A phenylalanine in a loop of the target, the immunity protein 35 domain-containing protein from Bacteroides fragilis, stood out at the site bound by the modelled antibody Fv. It lay between a glycine and an aspartate, with a helix, several strands and a lysine-bearing tail completing the surface. All structures and effects described here were computed by structure prediction, and none was measured.

Target sequence: METKHLSAKEAMELAVQKREKELSLDVIMESIRERALNGFDYWMTFGVVTEKEEKFLRDNRYRISRFGNGCVQVYWKPKQA

Starting design: VH: QVQLQQSGADLVRPGASVKLSCTASGFTFTDYDMHWVKQRPEQGLEWIGRIDPEDGATKYAPKFQDKATLTADTSSNTAYLQLSSLTSEDTAVYYCGREPPFDSWGQGTTLTVSS VL: DIVMTQSQKLMSTSVGDRVSITCKASQIVKNNLAWYQQKPGQSPKPLIYLASYRHTGVPDRFTGSGSGTDFTLTINNVQSDDLADYFCLQDYQYPLTFGAGTKLELK

Computed backbone of the complex, before any changes:
Amino acid sequence: METKHLSAKEAMELAVQKREKELSLDVIMESIRERALNGFDYWMTFGVVTEKEEKFLRDNRYRISRFGNGCVQVYWKPKQA
Amino acid sequence: QVQLQQSGADLVRPGASVKLSCTASGFTFTDYDMHWVKQRPEQGLEWIGRIDPEDGATKYAPKFQDKATLTADTSSNTAYLQLSSLTSEDTAVYYCGREPPFDSWGQGTTLTVSS
Amino acid sequence: DIVMTQSQKLMSTSVGDRVSITCKASQIVKNNLAWYQQKPGQSPKPLIYLASYRHTGVPDRFTGSGSGTDFTLTINNVQSDDLADYFCLQDYQYPLTFGAGTKLELK
Repeated sequence: METKHLSAKEAMELAVQKREKELSLDVIMESIRERALNGFDYWMTFGVVTEKEEKFLRDNRYRISRFGNGCVQVYWKPKQA
Repeated sequence: QVQLQQSGADLVRPGASVKLSCTASGFTFTDYDMHWVKQRPEQGLEWIGRIDPEDGATKYAPKFQDKATLTADTSSNTAYLQLSSLTSEDTAVYYCGREPPFDSWGQGTTLTVSS
Repeated sequence: DIVMTQSQKLMSTSVGDRVSITCKASQIVKNNLAWYQQKPGQSPKPLIYLASYRHTGVPDRFTGSGSGTDFTLTINNVQSDDLADYFCLQDYQYPLTFGAGTKLELK
């Protein structure tokens, strides 16, 4: 793959695009609630789950995994020891 | 590499039961629900149900509630689909698939129910 | 049960064309809609998750769009290798349900 030089304008546009994909914690928790009410034990998204949000979810015993292409999957069914 | 290896084709008589298998490799079996699907040319794909291999918890489509039984054996990394009281309507190809639904599929098992 | 309707059972096309395959849900499924490709004698292969996100290794000429009840799989610059059956799946609520499929063939 050929490496392209990136202008400052292009870098700024990429940063804006990334921020536009960031999910708020409220949206994440509402999505999880809806999935759980529909009987599922996971939720997945291609939106950006920030490091702070990921830590919050792990601290609250959610399991988080990645599935290619930037997919984030959040699980809430406990694993047996 | 994720693989789902299904049992071979089967020919059975009406009224019998059959148990189809799906053996997993390349991932931690108990981390993912396993789904089952029936495929017939004229009726397309029908979701049968899913099982969590860790605790055996299941969910079934209503039309398969009295036809199918899903089980899993964590010692052999194998999920099973048992079909009871077989009729010609049970002639189909059956697939297993890993959650998220069907990110990996087994190769399919052809079941023929014939007198 | 949520019924997934693919109104086009069979579509004829030529290599290089752009085709759109539709899928309509009987109730809102938000973006919980996937697309699969199946060739004769093969297991289905994932194409699109969450209405619009390509699975690993899927060429970018495949695009998914829509939300709520109306969804479209678009294949730009159709190749002979794209001739297959295409079907949608909703995983918004149980039971999971599939569309009946759309067969894509050459004119």

Numbering is sequential along each chain. Binder residues are labelled heavy or light, and unlabelled residues belong to the target. Each design was built on and compared with the template, the best design up to that point.

## Design 1

Heavy D31S + light L50F + light Y94W altered three loops. Heavy D31 had grazed K79, light L50 had packed against M44, T45 and F46, and light Y94 had rested on G39 and F40.

The variant was predicted to lose much affinity, and the template was kept. No reliable binding arrangement emerged. The two larger rings may have crowded the interface, but no change was isolated.

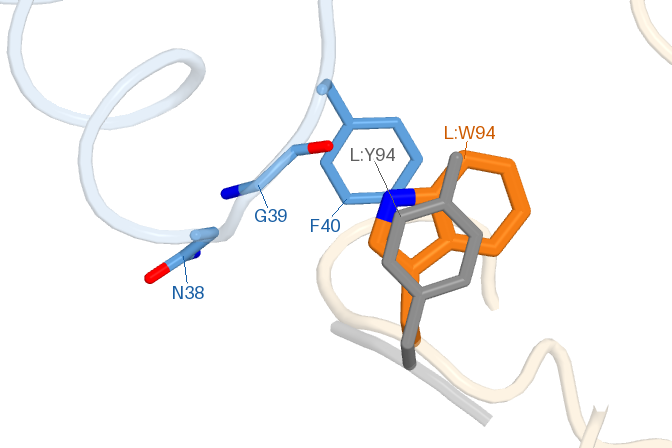
Light Y94W with target N38, G39 and F40, the old side chain in gray, the new one in orange and target residues in blue. Each close-up shows one of several predicted models, with close polar atoms joined by dashes; some don't hold up in repeat predictions, and the text doesn't count them.

## Design 2

Heavy D55K + light Y53L + light Y94M replaced an aspartate salt-bridged to K77 and two tyrosines, light Y53 on F46 and light Y94 on G39 and F40.

The set was strongly unfavorable for predicted binding and was dropped. The antibody could not be placed with confidence. A lysine facing K77 would be expected to repel it, although losing both rings may also have mattered.

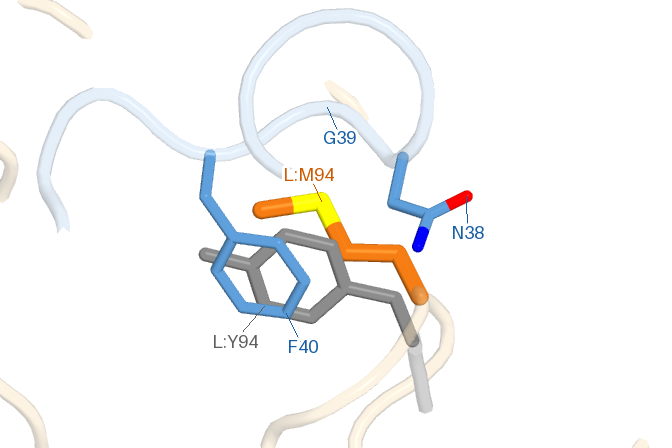
Light Y94M with target N38, G39 and F40.

## Design 3

In heavy R50N + light R54Y + light Y92M, the two arginines had only brushed the target, heavy R50 at G39 and light R54 at N69. Light Y92 had packed against and hydrogen-bonded to E34, while its backbone bonded to N38.

These changes weakened predicted affinity and were not retained. Light M92 kept only the backbone bond, heavy N50 made no stable contact, and light Y54 stayed marginal. New contacts joined the heavy D31 backbone to R63 and light D91 to F40. Losing the tyrosine's hold on E34 was a plausible cost, since methionine has neither ring nor hydroxyl.

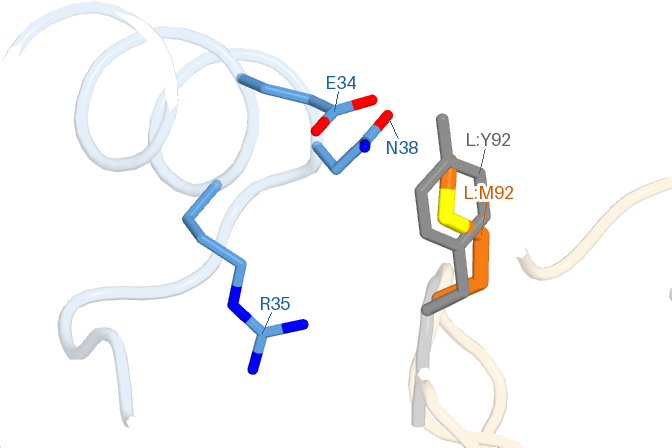
Light Y92M with target E34, R35 and N38.

## Design 4

Light Y53R alone replaced the CDR-L2 tyrosine that lay against F46.

Following this change, the modelled complex showed impaired binding, so the template stood. The arginine still packed on F46, and the contacts alone did not explain the decline. A compact ring may suit this phenylalanine better than a flexible, charged chain.

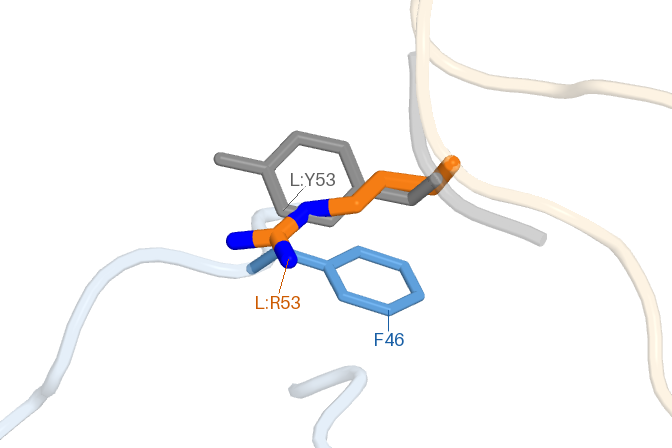
Light Y53R with target F46.

## Design 5

Heavy E54D shortened a CDR-H2 glutamate that had packed on K79 and hydrogen-bonded to the Q80 backbone.

The variant was predicted to gain affinity and became the template. The aspartate preserved both interactions and also packed on Q80, as did the neighboring heavy D55. Removing one methylene probably let the target's tail settle closer to the loop without sacrificing the negative charge.

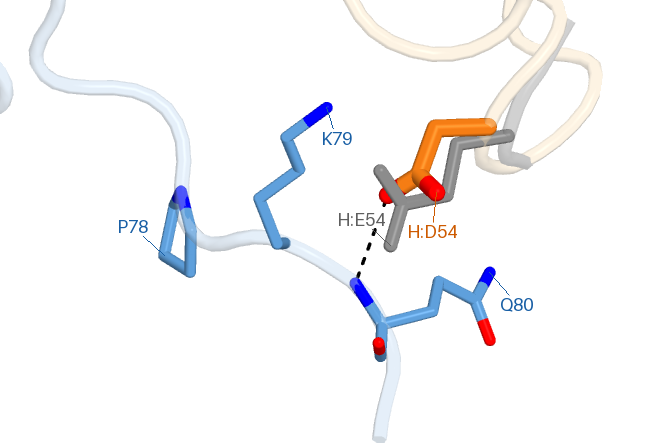
Heavy E54D with target P78, K79 and Q80.

## Design 6

Heavy D55N + heavy P100I + light Y92E spanned the interface. Heavy D55 had paired with K77 and packed on Q80, heavy P100 had sat against Y42, M44 and Q73, and light Y92 had engaged E34 and N38.

The combination was highly unfavorable for computed binding and was discarded. No dependable model of the complex resulted. Each change carried a plausible cost: a neutralized partner for K77, a less rigid CDR-H3, and an acid placed beside E34.

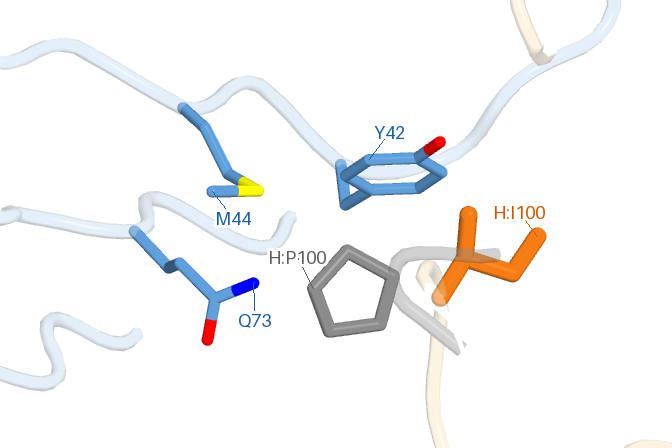
Heavy P100I with target Y42, M44 and Q73.

## Design 7

Light Y94H exchanged the CDR-L3 tyrosine packed on F40 for a smaller, more polar ring.

This left predicted affinity about as it was, and the template did not change. The histidine packed on G39 and F40 and hydrogen-bonded to the N38 backbone. The added bond may have roughly offset the smaller ring surface.

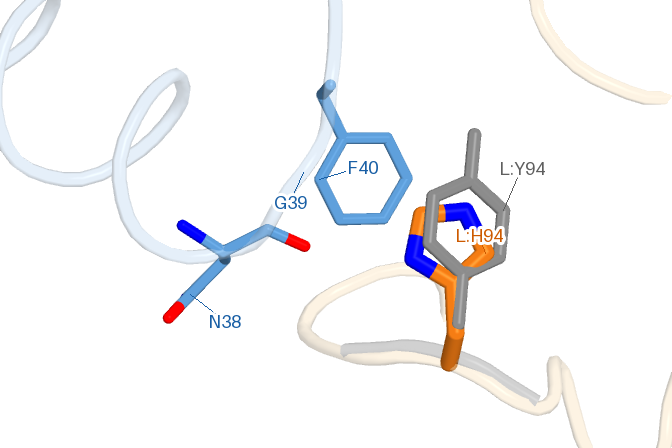
Light Y94H with target N38, G39 and F40.

## Design 8

Heavy D52I put a hydrophobic side chain in place of a CDR-H2 aspartate that formed a salt bridge with K77.

The modelled complex bound less well, and the change was rejected. The isoleucine merely grazed D41. Heavy T30 and heavy D31 lost their links to K79, and heavy D54 its bond to Q80. Salt bridges appeared from heavy D31 to R63 and from light D91 to R35, while heavy E99 came near the like-charged D41. The K77 bridge thus seemed to help position the whole tail.

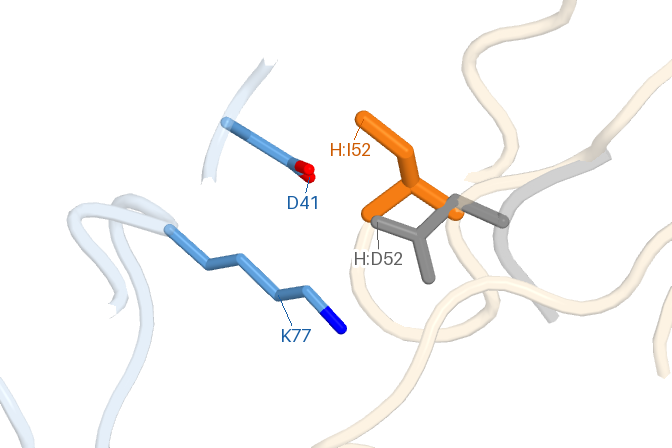
Heavy D52I with target D41 and K77.

## Design 9

Heavy E99V + light L50Y + light L96M changed three packing residues. Heavy E99 had lain on Y42, light L50 on M44, T45 and F46, and light L96 on F40.

The variant was expected to lose affinity and was set aside. Heavy V99 and light M96 scarcely reached the target. Light Y50 kept T45 and F46 but lost M44, as did heavy P100 and light Y49, although heavy P100 gained Y75. Looser packing around M44, Y42 and F40 was the likely cause.

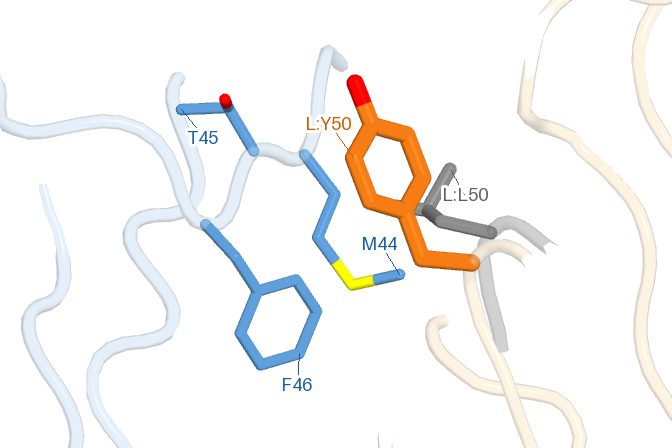
Light L50Y with target M44, T45 and F46.

## Design 10

Heavy P101A + light Y53H + light Y94H replaced a proline that had skimmed Y42 and the tyrosines on F46 and F40, respectively.

The set was favorable for predicted binding and became the template. Heavy A101 remained peripheral, light H53 kept a ring on F46, and light H94 again contacted N38, G39 and F40. Heavy R50 gained a hydrogen bond to the G39 backbone, while heavy P100 left Q73. Because light Y94H had been neutral alone, the gain probably required one or both of the other changes.

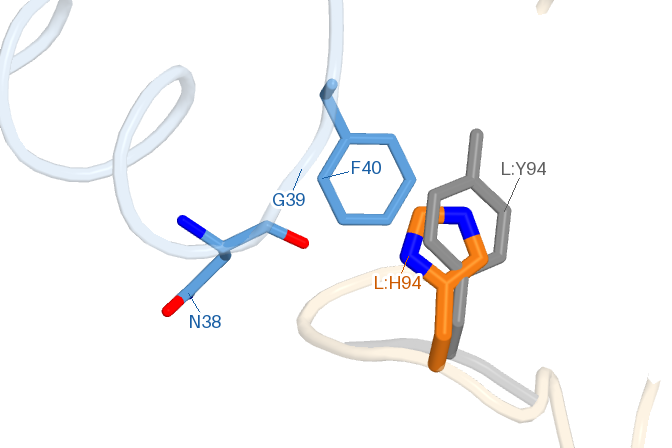
Light Y94H with target N38, G39 and F40.

## Design 11

Heavy D33Y + heavy D54Y + heavy E99W turned three acids into aromatics. Heavy D33 had sat near the like-charged D41, heavy D54 had engaged K79 and Q80, and heavy E99 had packed on Y42.

These changes sharply weakened predicted affinity and were abandoned. Heavy Y33 hydrogen-bonded to D41 and heavy W99 to Y42, and further contacts formed with Y75 and F67. However, heavy Y54 lost Q80, heavy T30 lost K79, heavy P100 lost Y42, and heavy R50 moved from G39 to a salt bridge with D41. The added bulk apparently shifted the antibody, at a cost the new contacts did not repay.

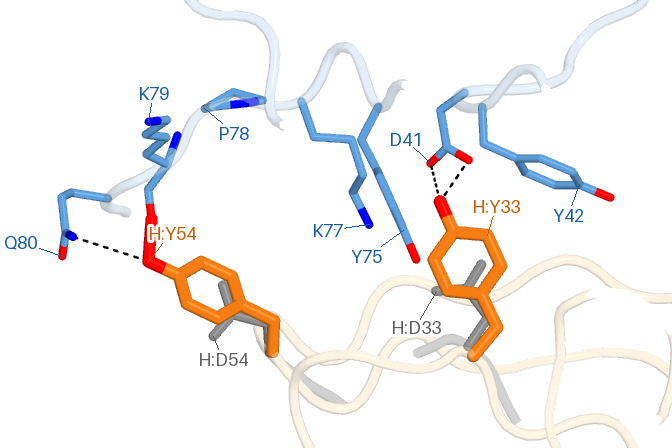
Heavy D54Y and heavy D33Y with target D41, Y42, Y75, K77, P78, K79 and Q80, the old binder superimposed on the new pose.

## Design 12

In heavy Y32F + heavy D33G + heavy D52E, heavy Y32 had brushed Y75, heavy D33 had been near D41, and heavy D52, also near D41, had packed on and salt-bridged to K77.

Following these changes, computed binding was severely impaired, and the template was kept. Heavy F32 remained marginal and heavy G33 made no lasting contact. Heavy E52 touched K77 without a salt bridge and stayed close to D41. Heavy R50 again traded G39 for D41, and heavy P100 regained Q73. As with heavy D52I, the missing bridge was a likely contributor, though the glycine may also have loosened CDR-H1.

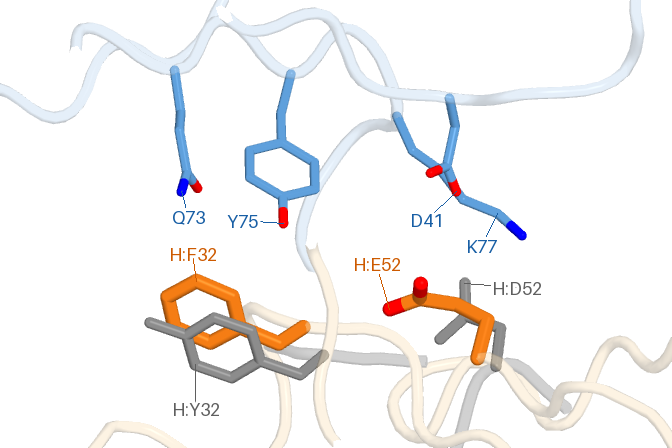
Heavy D52E and heavy Y32F with target D41, Q73, Y75 and K77.

## Design 13

Heavy D31E + heavy Y32P + heavy F102P altered CDR-H1 and CDR-H3. Heavy D31 had formed a salt bridge with K79, heavy Y32 had grazed Y75, and heavy F102 had made no consistent contact.

The variant was predicted to gain affinity and was adopted as the template. Heavy E31 bonded to K79 through its backbone, and neither proline held the target. Heavy D52 gained a salt bridge with K79 and was no longer close to D41. The prolines may have acted through loop shape, but the three contributions could not be separated.

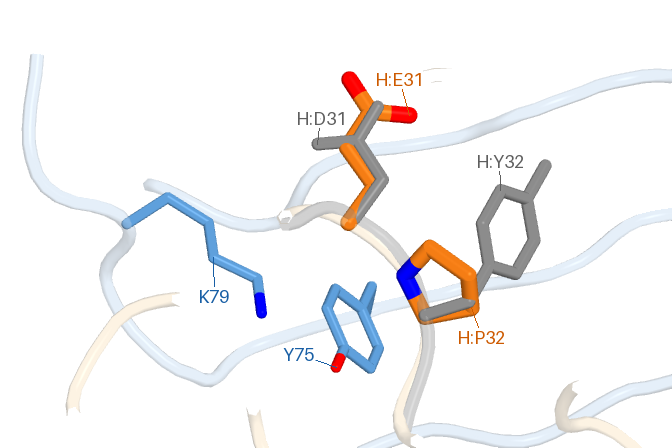
Heavy D31E and heavy Y32P with target Y75 and K79.

## Design 14

Heavy F29D + heavy A57D + heavy E99I replaced a phenylalanine with no regular target contact, an alanine at the edge of K77, and the glutamate on Y42.

The combination was very unfavorable for modelled binding and was not kept. Heavy D57 bridged to K77 but approached D41, heavy D29 touched F67, and heavy I99 hardly met Y42. Light D91 gained a bridge to R35. Heavy T30 and heavy E31 lost their bonds to K79, and heavy R50 left G39 and neared the like-charged K77. The phenylalanine at heavy position 29 usually supports CDR-H1 from within, so a charge there may have distorted the loop.

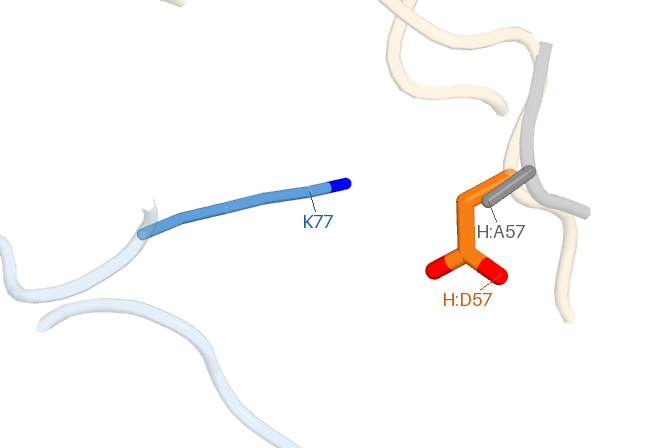
Heavy A57D with target K77.

## Design 15

Heavy F29D + heavy A57D + light K30N combined the same two aspartates with replacement of a CDR-L1 lysine that had packed on and salt-bridged to E34.

This greatly weakened predicted affinity, and the template stood. Light N30 made only a hydrogen bond to E34, heavy D29 had no stable contact, and heavy D52 again lay near D41. Heavy D57 bridged to K77, yet the same bonds to K79 and G39 disappeared. That repetition implicated the shared changes without distinguishing between them.

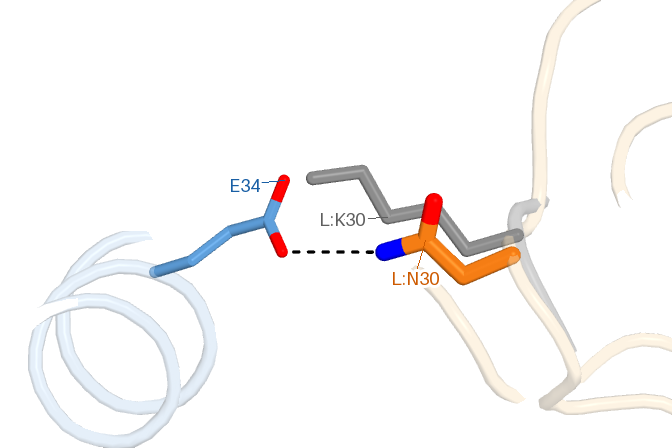
Light K30N with target E34.

## Design 16

Light D91G + light Y92V + light L96I remodelled CDR-L3. The light D91 backbone had bonded to R35, light Y92 had engaged E34 and N38, and light L96 had packed on F40.

Following these changes, predicted binding was far poorer, and they were discarded. No trustworthy pose was obtained. A flexible glycine and two β-branched residues may have disturbed the loop that presented backbone groups to the target helix.

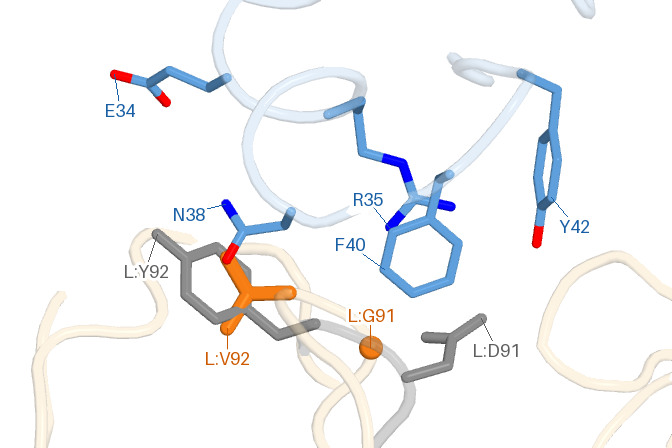
Light Y92V and light D91G with target E34, R35, N38, F40 and Y42.

## The best design

Design 13 was the best overall, carrying heavy D31E + Y32P + E54D + P101A + F102P and light Y53H + Y94H. It was predicted to bind far better than the starting design, with moderate confidence in the modelled interface.

Final design: VH: QVQLQQSGADLVRPGASVKLSCTASGFTFTEPDMHWVKQRPEQGLEWIGRIDPDDGATKYAPKFQDKATLTADTSSNTAYLQLSSLTSEDTAVYYCGREPAPDSWGQGTTLTVSS VL: DIVMTQSQKLMSTSVGDRVSITCKASQIVKNNLAWYQQKPGQSPKPLIYLASHRHTGVPDRFTGSGSGTDFTLTINNVQSDDLADYFCLQDYQHPLTFGAGTKLELK

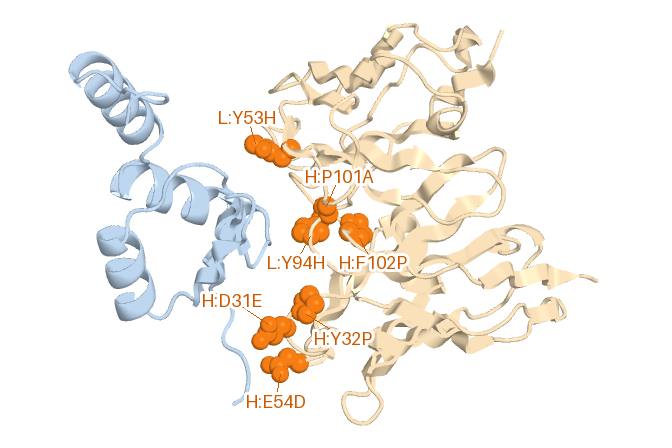
The whole final complex, with the target in pale blue, the binder in pale orange and side chains differing from the start as orange spheres.

## What the predictions favored

At the target's tail, the predictions favored short acids: heavy D52 against K77 and K79, heavy D55 against K77, and heavy D54 against K79 and Q80. Backbone bonds from heavy T30 and heavy E31 also held K79. Single changes supported aspartate at heavy positions 52 and 54, whereas the evidence at heavy position 55 came from combinations.

The hydrophobic surface was best served by close packing, with heavy E99 on Y42, heavy P100 on Y42 and M44, light Y49 and light L50 on M44 and F46, and light L96 on F40. Tyrosine or histidine suited light position 53 on F46 and light position 94 on F40. At the helix, the better models kept light K30 and light Y92 against E34, along with backbone bonds from light D91 to R35 and light Y92 to N38.

The predictions argued against isoleucine at heavy position 52 and arginine at light position 53. Less directly, they disfavored larger aromatics at packed positions, loss of the acid at heavy position 55 or 99, and aspartates at heavy positions 29 and 57 together. Neither an extra salt bridge nor removal of the like-charge pairing between heavy D33 and D41 was enough to improve predicted binding when established contacts were lost.